# Side-chain variants of a nanobody against formylmethanofuran dehydrogenase subunit C

The target is subunit C of molybdenum-containing formylmethanofuran dehydrogenase 1, or possibly one domain of it. The site consists mostly of helices, with a few loop residues, and mixes aliphatic, aromatic and polar side chains.

Target sequence: MAEKKITLNMITCRTIQQGVGMEAGKTSQKYFDACTIMHMHPDDMKRLGVWKNTNVRVTSSAGSVIVKAVETREDLVPGLAHIPMGPWANRIVPAYTFSTGEPCFKGFPVDVEVAANERIMGAVEVLQDACGLLRK

Starting binder, a 119-residue nanobody (VHH): ELQLVESGGGLVQAGGSLTVSCAASGFTLSDDTMGWSRQAPGKERELVAAILSGDVTGYADTVKGRFTISRDNAKNTLYLQMNSLKPEDTAMYYCAKLNLYPPRRGMYWGQGTQVTVSG

A model of the two together, with the target as the first chain:
């Protein structure tokens, strides 16, 4: 029976696809597609009962973000997940990760649940969501 | 000391164009996430355009295709080119520096420049 919510250790770092999007004329759509995904191990996707390319809600102590679950083709161990560095990953990076090292190899816990009917925020929306909590 | 000074606002007819500028000091624009927000009377401030590291841009749906954000790193200046202006674009426009990194996520903005679009 699929779990409603699973806890994973999330890292965030730059990806080759993210770099290609920036180099290929810096179109917002290519960058969006490269950054609004979570790479998951197939075993973790099975635990959650999520199909590839299905939206998930990823929640940390810093907040929540909606991204698309993607089966990784790289060697990730079960329990490890990755969202490419950018506004969506940064929305949920806890403050303590910057005081102890880069998030790329020192992860943090996230809860992941299926969010098939929720849309992924655009870049401006997620920036507004992350940054609108503090006032001048 | 960080400062953002907006300029270039004014009165323009619907369908017209206007460019607003933001002079930045106290930090280097080139590696920061910058944006333009606006606030119409009685409405909440909304972020309408952003420019990220590597000059990747994003826009709110209400302005997509009409507004263009850019920056000139040599002048440490941010721009918003606004075309096909509509009366609903009337607002105070603020240059924003976005801090995406904890512990102090948020927006820092200047005094604003008024854009008024008459129909």

Both chains are numbered sequentially, without an antibody numbering scheme. All structures and binding outcomes here are computed, and none is measured. Each trial makes one or more swaps in the working design, the best binder up to that point, and is compared with it.

## CDR3 and the surface around target L127 and C131

Trial 1 swaps L to F at position 98, R to Q at 105 and G to Y at 106, which together are expected to weaken binding. In the working design, binder L98 rests against target L127 and C131, while binder R105 hydrogen-bonds to the backbone of target N90 and V93. Binder G106 only grazes target C131. The variant cannot be placed reliably, so crowding by the new rings and loss of the arginine's bonds remain only possible causes.

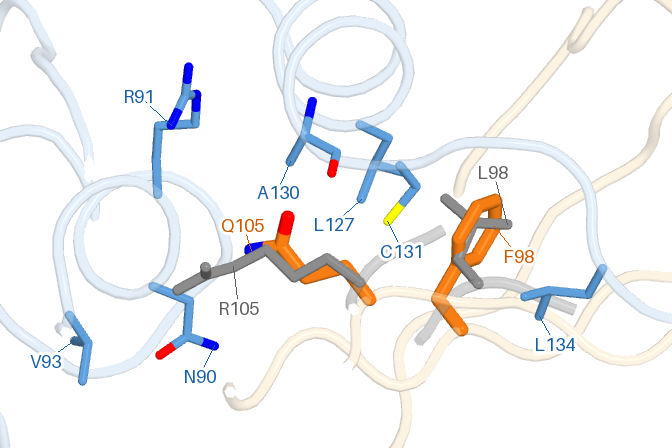
R to Q at 105 and L to F at 98 near target N90, V93, L127 and C131, with old side chains gray, new ones orange and target residues blue. These views use one predicted model apiece and draw its polar contacts as dashes; the text follows the consensus of the predictions, so the two can differ.

Trial 2 swaps N to V at position 99, Y to E at 101 and M to A at 107. This form is predicted to grip the target more tightly. Binder Y101 lies against target F98, and binder M107 against target Q128 and C131, whereas their replacements make only glancing contact. Position 99 brushes target C131 with either residue. The contacts do not explain the gain, but all three swaps enter the working design.

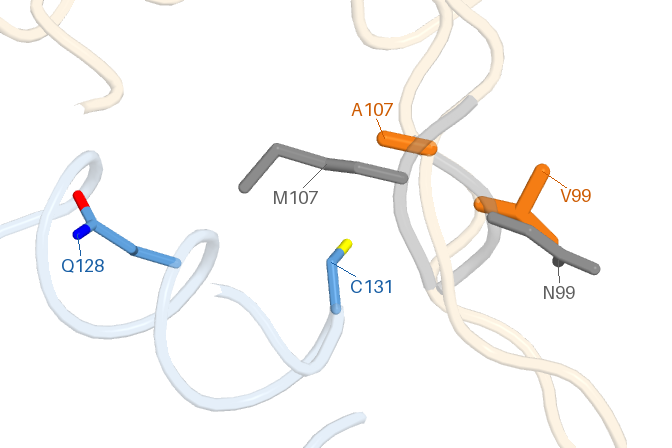
M to A at 107 and N to V at 99, beside target Q128 and C131.

For trial 3, with G to K at position 54, L to V at 100 and G to F at 106, the upshot is that predicted binding deteriorates sharply. Beforehand, binder L100 sits against target P87 and L127, binder G106 skims target C131, and binder G54 has no consistent partner. No dependable structure emerges for the variant. Valine may fall short of the leucine's partners, or phenylalanine may not fit where glycine does.

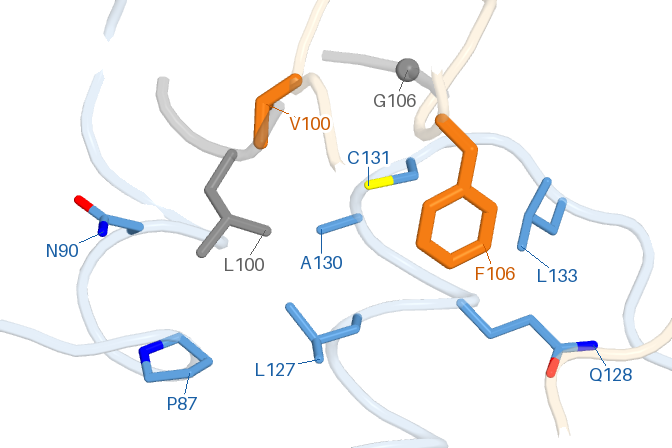
L to V at 100 and G to F at 106, overlaid on the earlier design's pose near target P87, L127 and C131.

Trial 4 swaps P to G at position 103, and in the modelled complex the variant binds more favorably than the working design. Either residue scarcely reaches target A95. Elsewhere, the backbone of binder L100 and the side chain of binder R105 gain hydrogen bonds to target N90, and binder E44 meets target R135. Removing proline's backbone constraint may let the loop settle against target N90. The swap is carried forward.

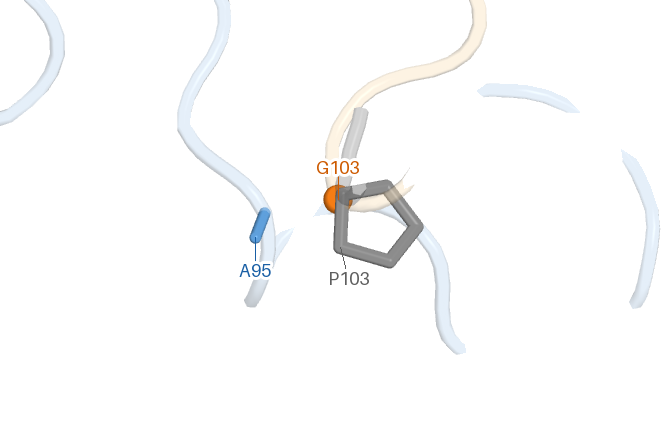
P to G at 103, beside target A95.

Trial 5, L to F at position 100, is judged far worse than the working design in predicted binding. The leucine contacts target L127 and bonds through its backbone to target N90. Phenylalanine spreads across target P87, N90, R91, L127, A130 and C131, but loses that bond. Binder R105 also gives up a bond to target N90 and approaches the like-charged target R91, while binder L98 leaves target L127. The ring appears to gain its contacts by displacing better ones.

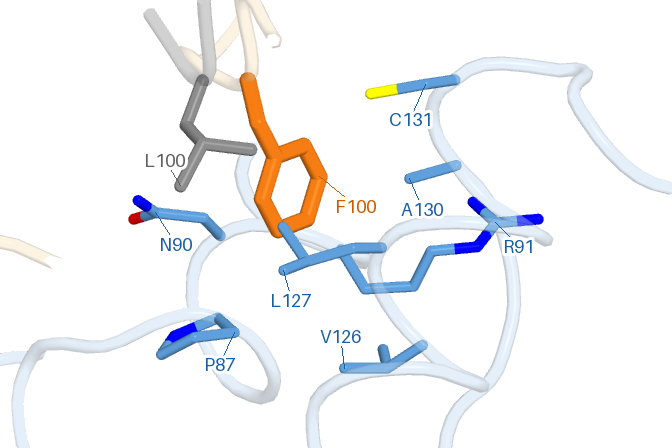
L to F at 100, among target P87, N90, R91, L127, A130 and C131.

Trial 6 swaps L to V at position 98 and is expected to weaken binding greatly. The leucine spans target L127 and C131, whereas valine meets target L133 instead. CDR2 picks up contacts with target F32, W88 and A123, but binder T57 loses its backbone hydrogen bond to target S28. Since both residues are hydrophobic, leucine's length and shape are probably what matter.

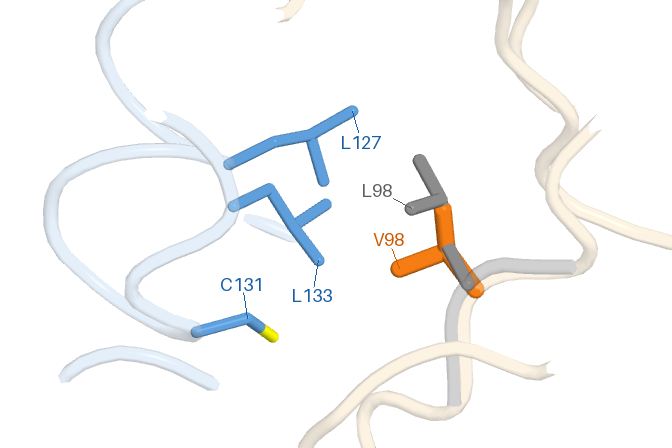
L to V at 98, with target L127, C131 and L133.

## CDR2 near target Y31 and CDR3 near target N90

Trial 7 swaps V to Y at position 56, G to V at 58 and V to N at 99, giving a form predicted to hold the target less tightly. The tyrosine keeps valine's contact with target Y31 and adds target T27 and S28. Binder V58 presses on target S28, A123 and V124, where glycine made little contact, and position 99 stays peripheral. However, binder T33 leaves target L127, and binder L47 loses its backbone bond to target Q128. A bulkier CDR2 may disturb the neighboring fit.

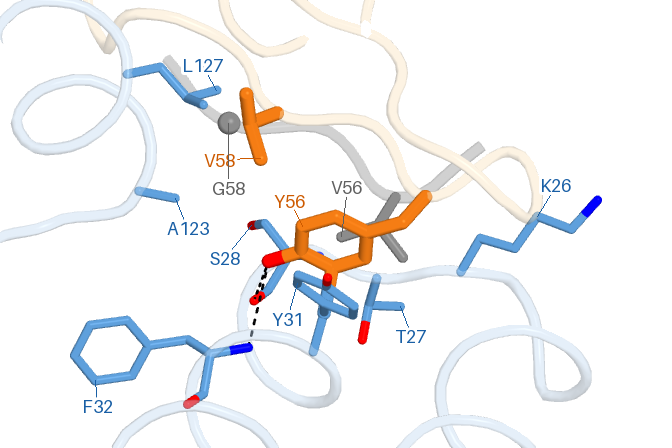
V to Y at 56 and G to V at 58, near target T27, S28, Y31 and A123.

For trial 8, with T to H at position 57, V to I at 99 and L to H at 100, the result is that computed binding declines. Binder H57 keeps the backbone bond to target S28 but lacks threonine's side-chain bond, and binder I99 remains marginal. Binder H100 retains the leucine's contacts and adds a bond to the backbone of target P87, while binder R105 loses one to target N90. The lost bonds, or a polar ring against target L127, could account for the decline.

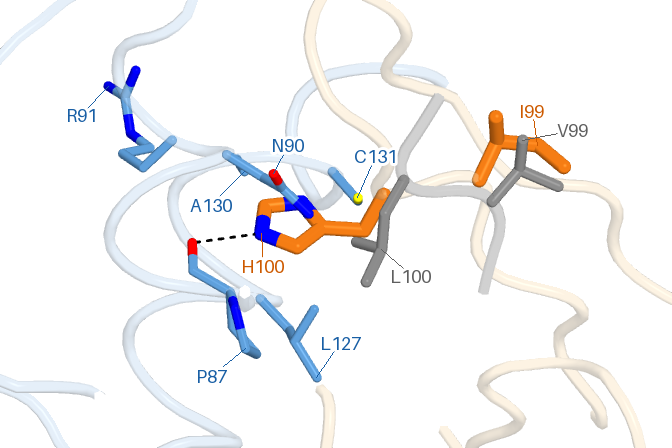
L to H at 100 and V to I at 99, near target P87, N90, L127 and C131.

Trial 9 swaps R to E at position 105, and the modelled variant binds far less favorably. The arginine bonds to target N90, including its backbone, and to the backbone of target V93, while lying against target A130. Glutamate merely brushes target A130 and L134. It is shorter and cannot donate hydrogen bonds to backbone carbonyls, which likely explains the loss.

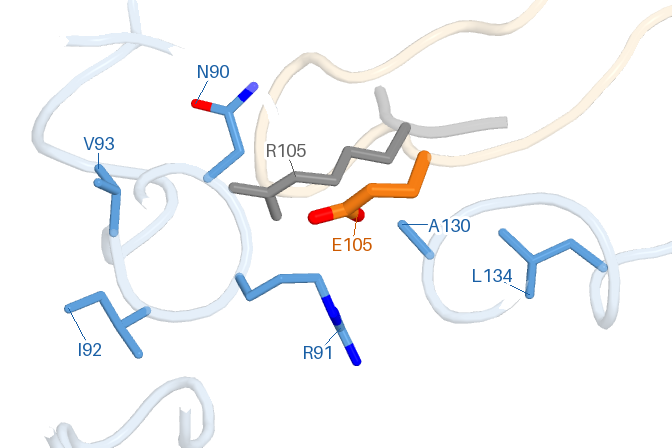
R to E at 105, with target N90, V93, A130 and L134.

Trial 10, L to I at position 52, is judged about equivalent in predicted binding. Leucine sits against target Y31 and P87, and isoleucine touches both only lightly, suggesting that close packing here is not critical. The working design keeps its leucine.

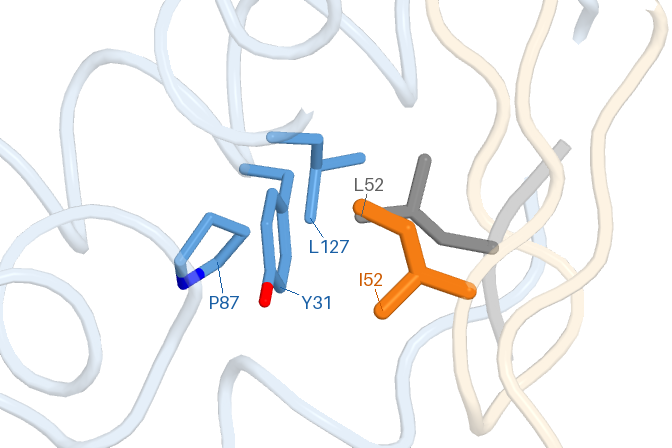
L to I at 52, beside target Y31, P87 and L127.

## Edges of the CDR2 and CDR3 contact surfaces

Trial 11 swaps G to A at position 58, G to D at 103 and A to M at 107, a combination expected to strengthen binding. The methionine lies against target C131 and L133, where alanine hardly made contact. Binder A58 only skims target A123 and V124, as binder D103 does target A95 and F98. Methionine's hydrophobic reach is a plausible contributor, though its effect is not isolated. All three swaps join the working design.

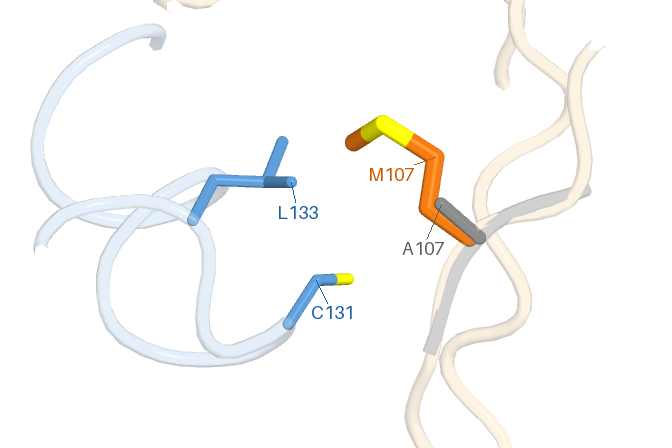
A to M at 107, beside target C131 and L133.

Trial 12 swaps A to V at position 58, D to P at 103 and M to A at 107, and the predicted grip loosens. Binder V58 fits more closely against target A123 and V124, but binder A107 gives up the packing against target C131 and L133. Position 103 remains barely in contact, while binder L100 and R105 lose bonds to target N90. These are the bonds that appear when proline is removed in trial 4, so loop constraint may contribute.

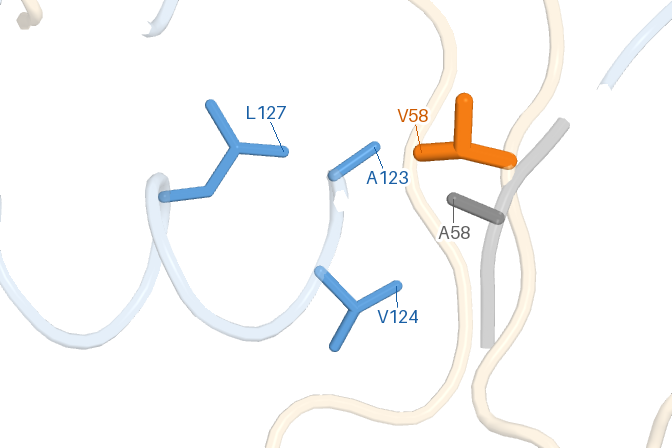
A to V at 58, with target A123, V124 and L127.

For trial 13, with L to I at position 100, R to H at 105 and G to S at 106, the upshot is a steep fall in predicted binding. Binder I100 still meets target L127 but lacks the backbone bond to target N90. Binder H105 stays against target A130 without any of arginine's hydrogen bonds, and binder S106 adds little contact. The lost bonds are a likely cause, consistent with trial 9.

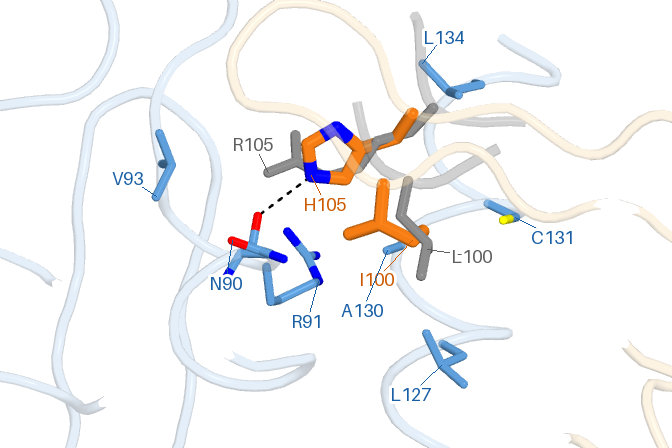
R to H at 105 and L to I at 100, near target N90, V93, L127 and A130.

Trial 14 swaps D to I at position 103, and in the computed complex the variant binds less favorably. Neither residue does more than graze the target near A95, yet binder L100 and R105 again lose bonds to target N90. Aspartate, like glycine, suits tight turns better than β-branched isoleucine does, so this position probably acts through loop shape.

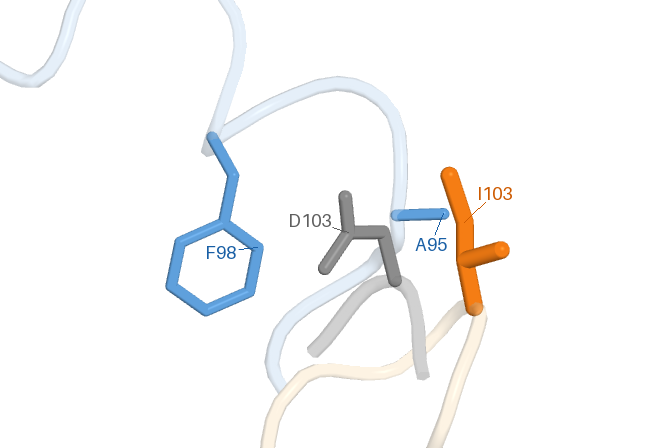
D to I at 103, beside target A95 and F98.

Trial 15, V to P at position 99, is rated far worse in predicted binding. Both residues make only faint contact with target C131, but the binder shifts on the target. Binder L98 leaves target C131, binder L100 leaves target L127, and binder R105 loses its bond to the backbone of target N90. Proline, with its restricted backbone and missing amide hydrogen, may distort the segment that positions both leucines.

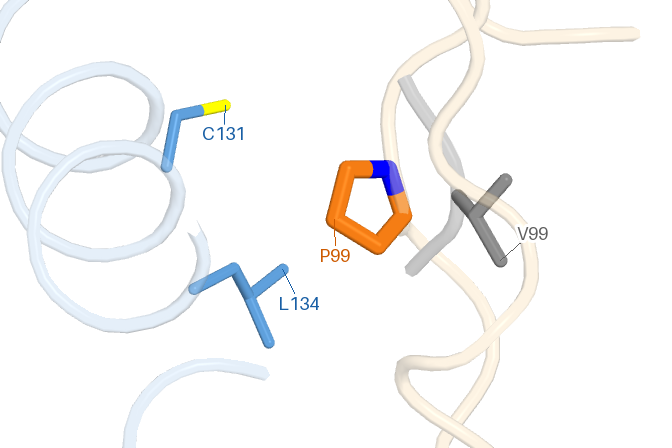
V to P at 99, near target C131 and L134.

Trial 16 swaps A to K at position 50, Y to F at 59 and G to L at 106, and is expected to weaken binding severely. Beforehand, binder A50 lightly touches target V124 and L127, binder Y59 brushes target V124, and binder G106 skims target C131. The variant's placement is too uncertain to assign contacts. A long, charged lysine beside hydrophobic residues may be costly, as may a leucine in glycine's space.

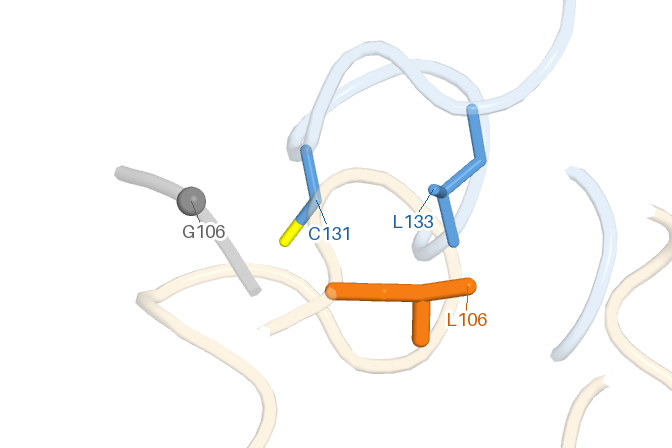
G to L at 106, overlaid on the earlier design's pose near target C131 and L133.

## The interface as a whole

The best design overall comes from trial 11. It differs from the start by G to A at position 58, N to V at 99, Y to E at 101 and P to D at 103. Its predicted binding is far better than that of the start, and its interface is modelled with moderate confidence.

Final sequence: ELQLVESGGGLVQAGGSLTVSCAASGFTLSDDTMGWSRQAPGKERELVAAILSGDVTAYADTVKGRFTISRDNAKNTLYLQMNSLKPEDTAMYYCAKLVLEPDRRGMYWGQGTQVTVSG

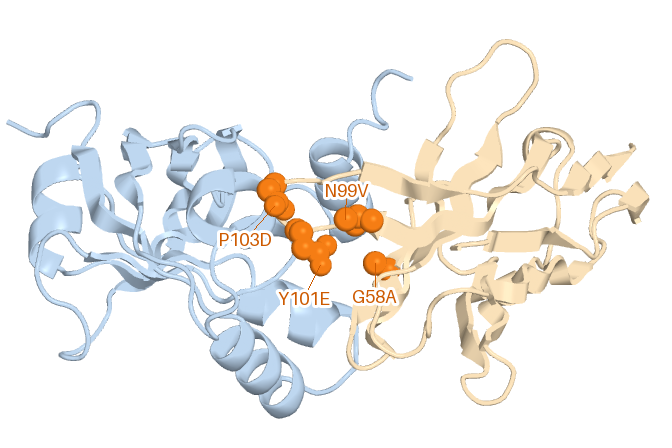
The whole final complex, with the target pale blue, the binder pale orange and side chains that differ from the start as orange spheres.

The predictions favor a CDR3 that pairs aliphatic packing with hydrogen bonds around target N90. Binder position 98 is best served by leucine reaching target L127 and C131, and position 100 by leucine, which meets target L127 while its backbone bonds to target N90. Position 105 favors arginine, a long donor that reaches target N90 and V93. Binder L47 supports this core at target V124 and Q128, as do binder L52 and V56 at target Y31 and binder P102 at target V93, F98 and F105, although positions 47 and 102 are not varied.

Glycine or aspartate is favored at binder position 103, apparently for loop shape. Binder A58, V99, E101 and M107 belong to the best design, but their individual contributions are unresolved.

The predictions disfavor valine at 98, proline at 99, phenylalanine at 100, proline or isoleucine at 103 and glutamate at 105. Valine at 58 and replacements of binder G106 also fare poorly, though only ever tried alongside other swaps. Above all, the models favor preserving the leucine packing and the bonds to target N90 over adding contacts with bulkier side chains.